# Reading a nanobody's interface with a HicA-like toxin

A methionine projected from a helix of the target, the HicA-like toxin of a Pseudonocardia HicAB toxin-antitoxin system. The starting binder, a nanobody, surrounded it with framework and CDR side chains, while its CDR3 also reached the target's strands. All structures and outcomes here came from computation, and none from measurement.

Target sequence: MSKPRDIVKRISREAKRQNLDFALHREGANHTIYTLDGLKIPIPRHRDVNEMTTEGIYRECEQKLGKGWWRR

Starting nanobody: QVQLVESGGSLVQPGGSLRLSCAASGRTSSIFQMGWFRQAPGKEREFVAAIFWSDGKTNYADSAKGRFTLSRDNTKNTVYLQMNSLKPDDTAVYYCAALRTIYYDGVAYHYFYWGQGTQVTVSS

This is the structural model for those sequences.
Amino acid sequence: MSKPRDIVKRISREAKRQNLDFALHREGANHTIYTLDGLKIPIPRHRDVNEMTTEGIYRECEQKLGKGWWRR
Amino acid sequence: QVQLVESGGSLVQPGGSLRLSCAASGRTSSIFQMGWFRQAPGKEREFVAAIFWSDGKTNYADSAKGRFTLSRDNTKNTVYLQMNSLKPDDTAVYYCAALRTIYYDGVAYHYFYWGQGTQVTVSS
Repeated sequence: MSKPRDIVKRISREAKRQNLDFALHREGANHTIYTLDGLKIPIPRHRDVNEMTTEGIYRECEQKLGKGWWRR
Repeated sequence: QVQLVESGGSLVQPGGSLRLSCAASGRTSSIFQMGWFRQAPGKEREFVAAIFWSDGKTNYADSAKGRFTLSRDNTKNTVYLQMNSLKPDDTAVYYCAALRTIYYDGVAYHYFYWGQGTQVTVSS
């Protein structure tokens, strides 16, 4: 399980390392939406995120952060 | 909606092997991942293995590496967990899981689904 804030922190750290913009876009009822170099990334708000969903979110970021970026 | 039906749970002796199956039905064209979790009595549900549907890339928990193999049959929307060298510590209810991805206005939202579980018992 991962906390939503830790998922956000992991993406933010890698985006900063690569000089890519990562910012809050919008708060929704069940998700907070961030932009990662123009890509919108919904992050669940209300509870810890299971391993499959966490890896799914990281996989969505590959188009900006590179293949397998979270496994380094 | 996706429905997940597990099968193959049984009683086996230590060192034995068992193959679990999970069939997905419903809105299966949007499946992004399928996988397995397990829950032993008095413990939290823990990740076992998952496979990405588009390219077949797998991820295994450390407790499963080298002993368990996850495979898929895309023609039937089915995953299989081959469990070898089973130990008493592998005793748990095994849950199939699926992650769907739905695009709204170019944004990918992930929705998670559980199966009902199948009991695996490893005991002499």

Numbering runs sequentially along each chain, without an antibody scheme. Mutations always refer to the binder. Each design was built on, and compared with, the baseline, meaning the best design up to that point.

## 1. A50->V and D55->A

With A50->V and D55->A, the design likely ranked far below the baseline as a binder. No reliable complex emerged. In CDR2, A50 had rested against target M52 and D55 had formed a salt bridge with target R59. Valine may have crowded the methionine, and alanine could not pair with the arginine, but the two effects were inseparable.

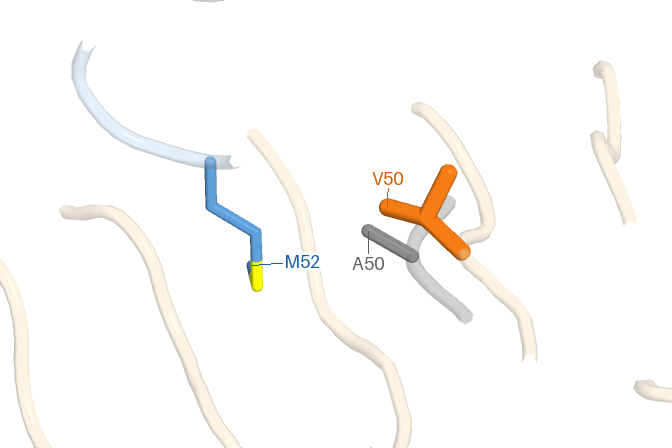
A50->V beside target M52, with the old side chain gray, the new one orange and target residues blue. In every panel, a dashed line is a polar contact in that particular model; the discussion ignores those that don't recur across predictions.

## 2. L99->N

The L99->N variant showed a large predicted loss in affinity. CDR3's L99 had packed against target M52 and T53, whereas the asparagine version found no convincing pose. Nonpolar contact may have mattered in this particular background, though there were no new contacts to confirm it.

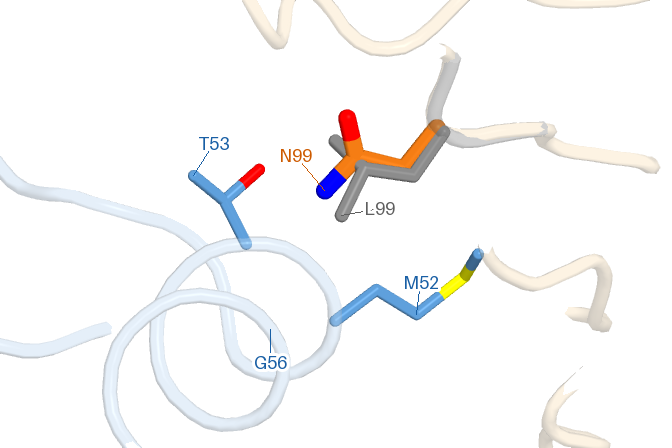
L99->N with target M52, T53 and G56.

## 3. S54->N and L99->P

Judged against the baseline, S54->N with L99->P conferred greatly diminished predicted binding. CDR2's S54 had only grazed target R59, while L99 had lain against target M52 and T53. The variant's placement was uncertain. Proline restricts the backbone and might have distorted CDR3, but it was not tested alone.

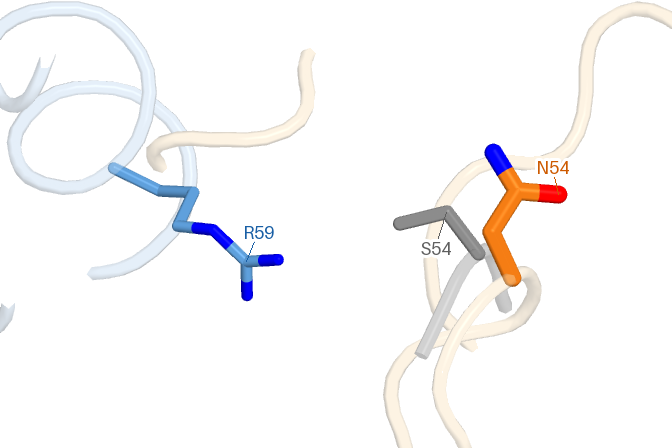
S54->N near target R59.

## 4. F32->S and D55->W

Once the binder took on F32->S and D55->W, its expected engagement was severely impaired. CDR1's F32 had covered target G56 and R59, and D55 had paired with that arginine's charge. Changing both partners of the arginine together may explain why no trustworthy pose remained.

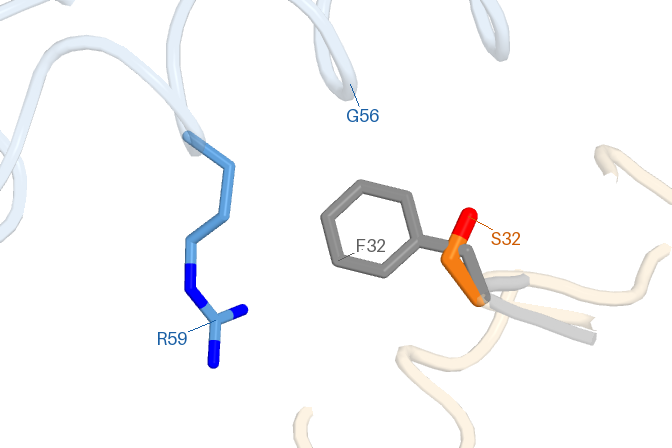
F32->S with target G56 and R59.

## 5. L99->V and Y109->P

The sequence containing L99->V and Y109->P was predicted to bind about as tightly as the baseline, which stayed in place. Valine kept the contact with target M52 but no longer reached target T53. In CDR3, proline packed against target H31 and P42 as tyrosine had, suggesting that an aromatic ring was dispensable there. New contacts, including a hydrogen bond from binder Q33 to the target M52 backbone, may have offset the smaller side chains.

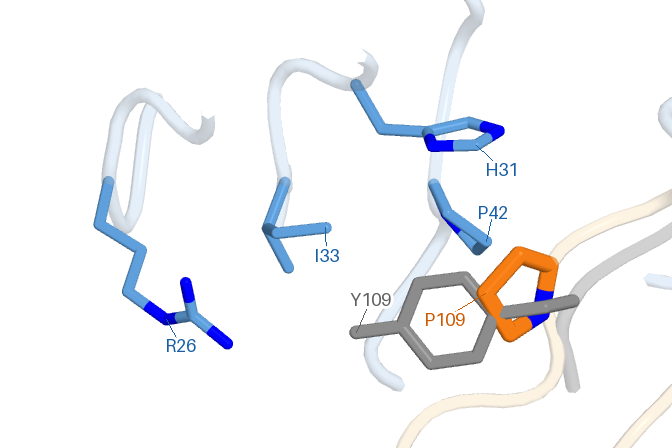
Y109->P with target R26, H31, I33 and P42.

## 6. F32->W and L99->F

With F32->W and L99->F, modelled binding dropped sharply. F32 had met target G56 and R59, and L99 had met target M52 and T53. Both replacements stayed hydrophobic but added bulk, and the binder could no longer be placed confidently. Crowding along the helix was a plausible cause.

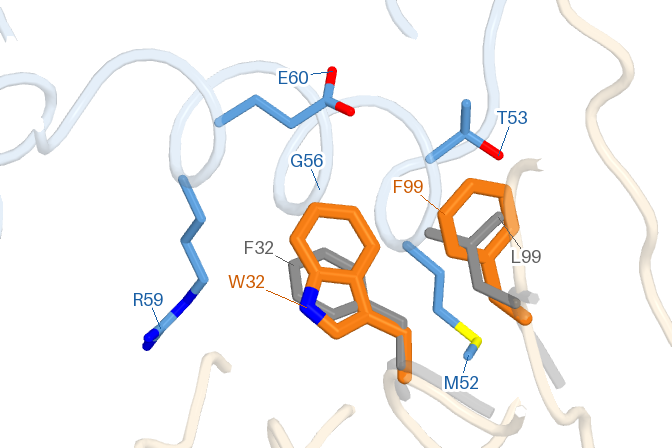
F32->W and L99->F with target M52, T53, G56, R59 and E60.

## 7. G35->E, A108->K and Y109->P

Carrying G35->E, A108->K and Y109->P, the binder likely ranked far below the baseline. No dependable pose was found. G35 in CDR1 had skimmed target M52, A108 in CDR3 had skimmed target P42 and E60, and Y109 had packed against target H31 and P42. Because design 5 had tolerated the proline, suspicion fell on the new charges, particularly a glutamate beside the nonpolar methionine.

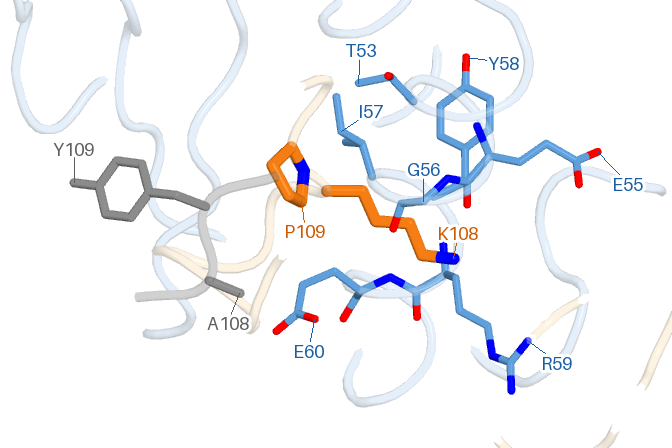
Y109->P and A108->K with target residues including G56, I57, R59 and E60.

## 8. F32->E and H110->Y

The variant with F32->E and H110->Y gained predicted affinity and became the baseline. In CDR3, tyrosine kept histidine's packing against target G56 and I57 and added a hydrogen bond to that glycine's backbone. Glutamate only brushed target G56 and R59, so F32's ring had evidently been replaceable. Binder Q33 and Y103 gained hydrogen bonds to the target's M52 backbone and E60, respectively, while binder N59 lost its bond to target E55. Neither mutation could claim the gain alone.

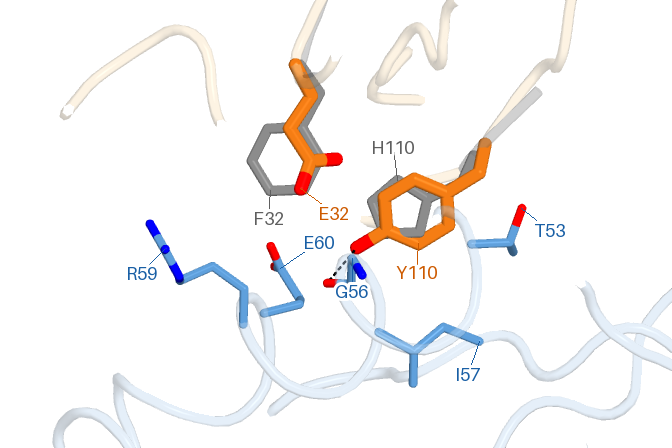
H110->Y and F32->E with target T53, G56, I57, R59 and E60.

## 9. M34->D and A108->W

Relative to the new baseline, M34->D with A108->W greatly weakened predicted binding. Alanine had touched target E60; tryptophan hydrogen-bonded to it and also packed against target P42. However, the hydrogen bonds from binder Y103 and Y110 disappeared, as did binder A97's contact with target M52. CDR1 position 34 hardly touched the target with either residue. It usually points into a nanobody's core, where aspartate could have been disruptive.

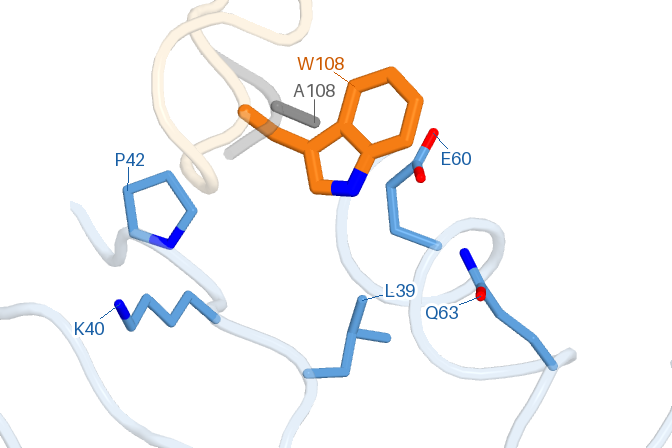
A108->W with target L39, K40, P42, E60 and Q63.

## 10. F112->Q

When the binder took on F112->Q, its expected engagement was enhanced, and the mutation was carried forward. This CDR3 phenylalanine had packed against target N50 and M52. Glutamine exchanged that packing for a hydrogen bond to target N50. As the only mutation, it earned the credit, probably because an amide suited the polar asparagine better than a ring did.

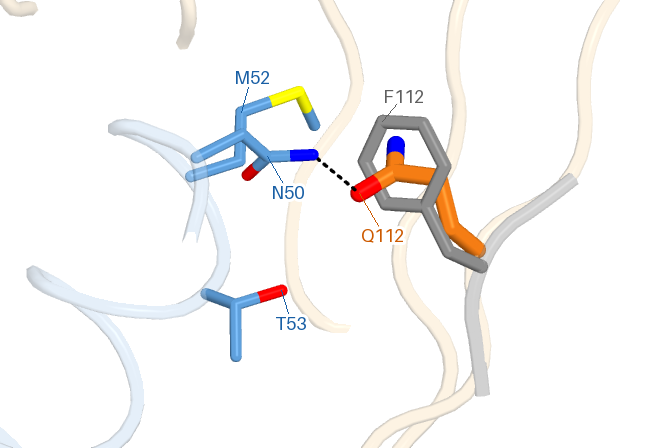
F112->Q with target N50, M52 and T53.

## 11. K57->V, L99->N and Y110->L

The sequence containing K57->V, L99->N and Y110->L was predicted to bind far more loosely. Valine removed a CDR2 positive charge from near target R71, which in principle should have eased repulsion. But L99's packing on target M52 and T53 changed along with Y110's packing and hydrogen bond on the same helix. No credible pose remained to show which change mattered.

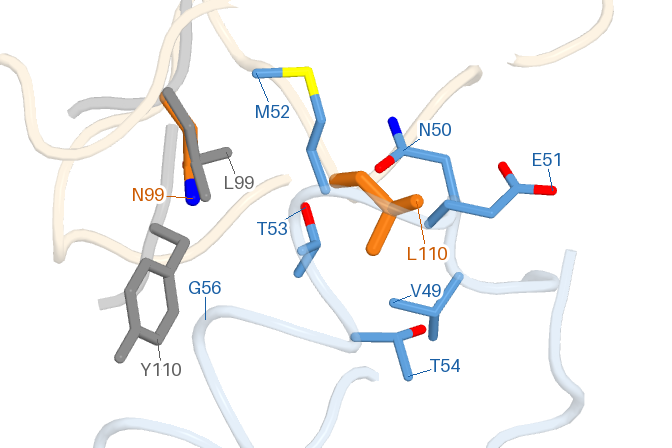
Y110->L and L99->N with target residues including M52, T53 and G56.

## 12. E32->K and L99->N

After E32->K and L99->N, binding fell steeply in the model. E32 had lightly touched target G56 and R59, so lysine may have brought an unwelcome positive charge toward the arginine. L99's contacts with target M52 and T53 were also at stake. Without a reliable complex, the cause stayed unresolved.

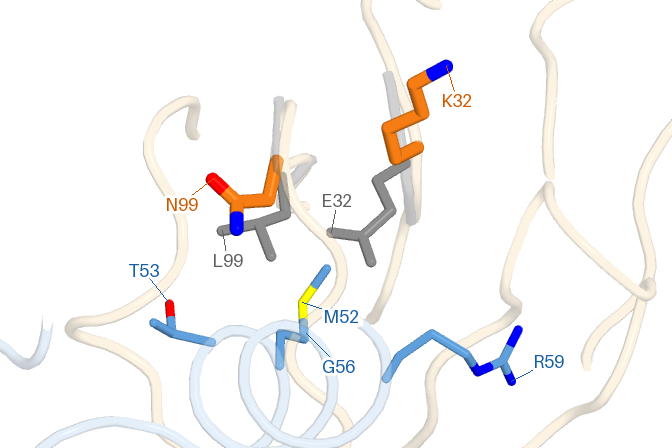
L99->N and E32->K with target M52, T53, G56 and R59.

## 13. K57->V, L99->N and Y111->E

With K57->V, L99->N and Y111->E, the binder likely ranked above the baseline, and all three mutations were kept. Asparagine still packed against target M52 and now hydrogen-bonded to target T53. Valine removed the like-charge encounter with target R71 and just grazed target R59. CDR3 position 111 made no persistent contact before or after. Binder S54 gained a hydrogen bond to target R59, while binder Y103 and A108 let go of target E60.

The effect of N99 thus seemed to depend on its surroundings. This design differed from design 11 only at positions 110 and 111, and the contacts did not fully explain the reversal.

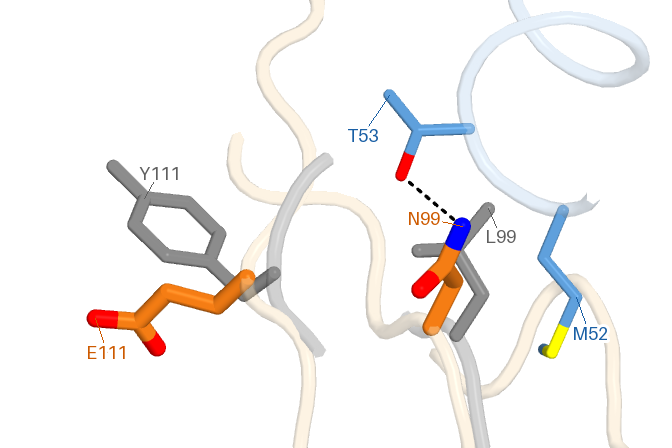
L99->N and Y111->E with target M52 and T53.

## 14. Q33->F, A97->H and Y110->N

The variant combining Q33->F, A97->H and Y110->N suffered a large predicted loss in affinity. In CDR1, phenylalanine packed against target M52 and T53 but could not retain Q33's hydrogen bond to the methionine's backbone. CDR3's A97 had touched that methionine; histidine instead bonded to target N50, and binder Q112 lost its own bond there. N110 gave up tyrosine's hold on target G56 and I57. The new contacts apparently failed to repay these losses.

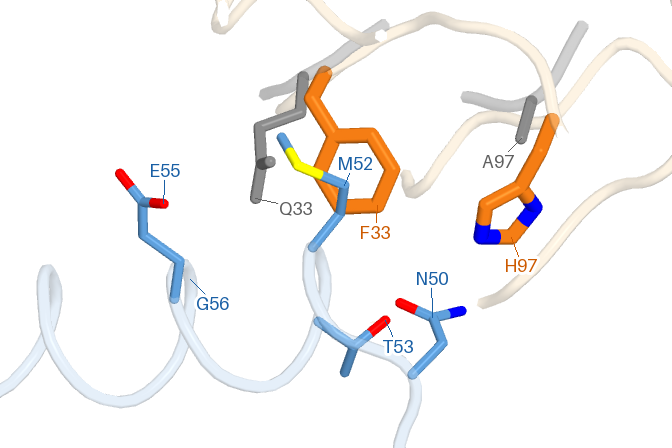
Q33->F and A97->H with target N50, M52, T53, E55 and G56.

## 15. A97->K and V107->E

Compared with the baseline, A97->K with V107->E conferred much poorer predicted binding, with no settled pose. A97 had adjoined target M52, and CDR3's V107 had packed against target K40 and P42. Both mutations put charges into nonpolar contacts, a likely cost even with the target's lysine available to pair with glutamate.

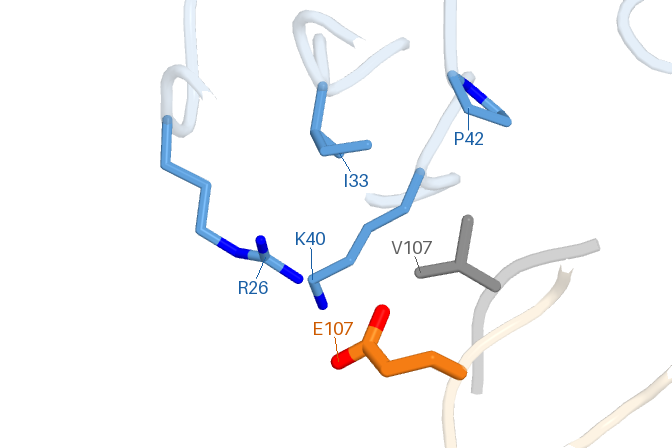
V107->E with target R26, I33, K40 and P42.

## 16. F52->G and A98->R

With F52->G and A98->R in the binder, expected engagement was badly impaired. CDR2's F52 had spanned target E55, G56 and R59, whereas glycine scarcely reached the arginine. CDR3 position 98 remained marginal to target M52. Binder A97's packing and the hydrogen bonds from binder S54 and N99 also vanished. Losing the ring was a plausible cause, although the added arginine could have contributed.

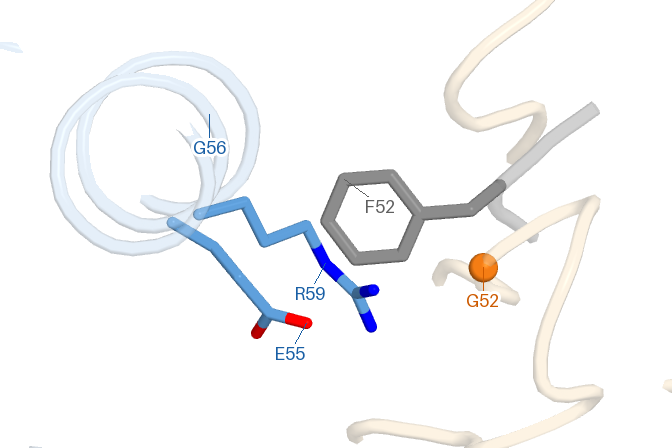
F52->G with target E55, G56 and R59.

## 17. Y110->N and Q112->F

The sequence containing Y110->N and Q112->F was predicted to bind more loosely. As in design 14, N110 left target G56 and I57 and merely brushed target T53. Phenylalanine restored packing against target N50 and M52 at the expense of glutamine's hydrogen bond, undoing design 10's mutation. Binder S54 and N99 lost their hydrogen bonds too.

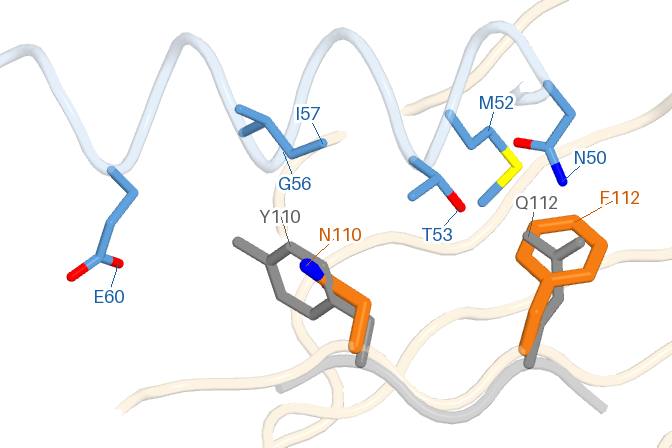
Q112->F and Y110->N with target N50, M52, T53, G56, I57 and E60.

## 18. V107->I and Y110->L

Following V107->I and Y110->L, modelled binding rose, giving a new baseline. Isoleucine kept valine's contacts with target K40 and P42. Leucine still covered target G56 but surrendered tyrosine's backbone hydrogen bond and its contact with target I57. Binder Q112 gained a hydrogen bond to target T53, while binder S54 lost its bond to target R59. These exchanges did not clearly explain the gain, but they showed that Y110's hydrogen bond was dispensable here.

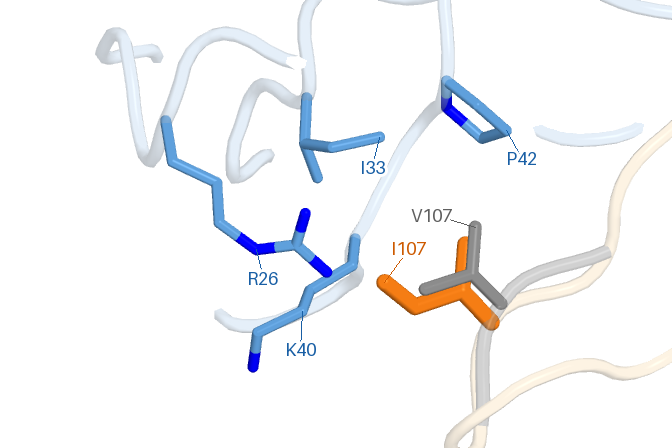
V107->I with target R26, I33, K40 and P42.

## 19. N99->I and I107->V

With N99->I and I107->V, the binder likely ranked alongside the baseline, so neither mutation was kept. N99 had packed against target M52 and, in this baseline, hydrogen-bonded to its backbone. Isoleucine offered packing against target M52 and T53 instead. Valine preserved the contacts with target K40 and P42, and binder L110 extended to target I57 and E60. Extra packing may have balanced the missing bond.

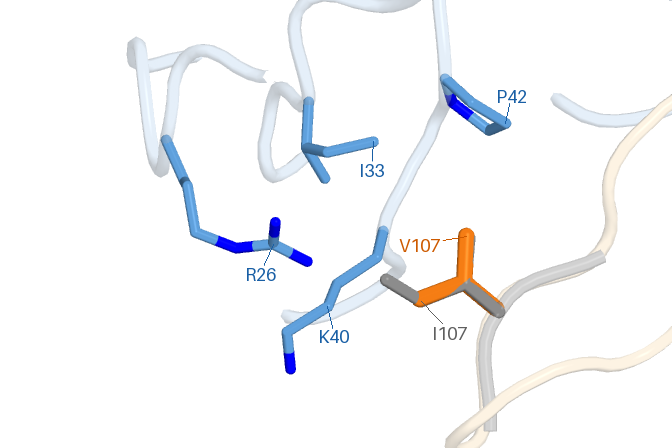
I107->V with target R26, I33, K40 and P42.

## What the predictions favored

Design 18 was the best overall, with a confidently modelled interface and far better predicted binding than the start. Its net changes were F32->E, K57->V, L99->N, V107->I, H110->L, Y111->E and F112->Q.

Final nanobody: QVQLVESGGSLVQPGGSLRLSCAASGRTSSIEQMGWFRQAPGKEREFVAAIFWSDGVTNYADSAKGRFTLSRDNTKNTVYLQMNSLKPDDTAVYYCAANRTIYYDGIAYLEQYWGQGTQVTVSS

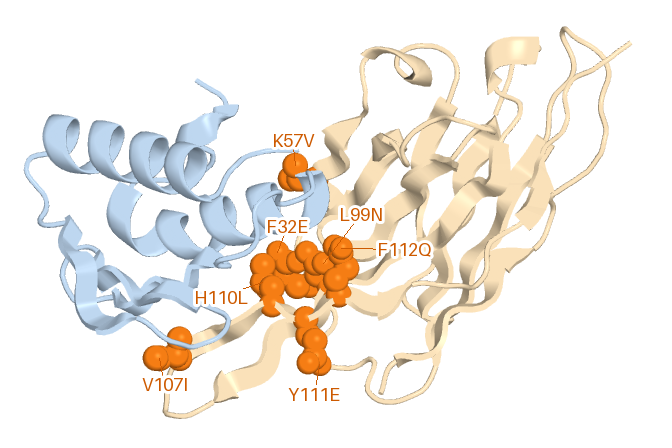
The whole final complex, with the target pale blue, the binder pale orange and side chains that differ from the start as orange spheres.

The predictions favored enclosing target M52 with the binder's aromatic F37 and small A50 and A97, while binder Q33 and N99 hydrogen-bonded to its backbone. Position 99 accepted medium-sized side chains, either aliphatic or, in a suitable background, asparagine. Beside target N50 and T53, glutamine at binder position 112 had the clearest individual support.

Along the helix, the favored designs kept binder F47 against target E51, the ring of binder F52 across target E55 and R59, and binder D55 paired with that arginine. Leucine or tyrosine at binder position 110 covered target G56. On the strands, valine or isoleucine at binder position 107 suited target K40 and P42, with binder Y109 against target H31, I33 and P42.

The changes to avoid, inferred mostly from combined mutations, were added bulk or charge at the small positions around target M52, charge at binder positions 34 and 107, asparagine at binder position 110, and removal of the binder's aromatic and acidic partners for target R59, F52 and D55.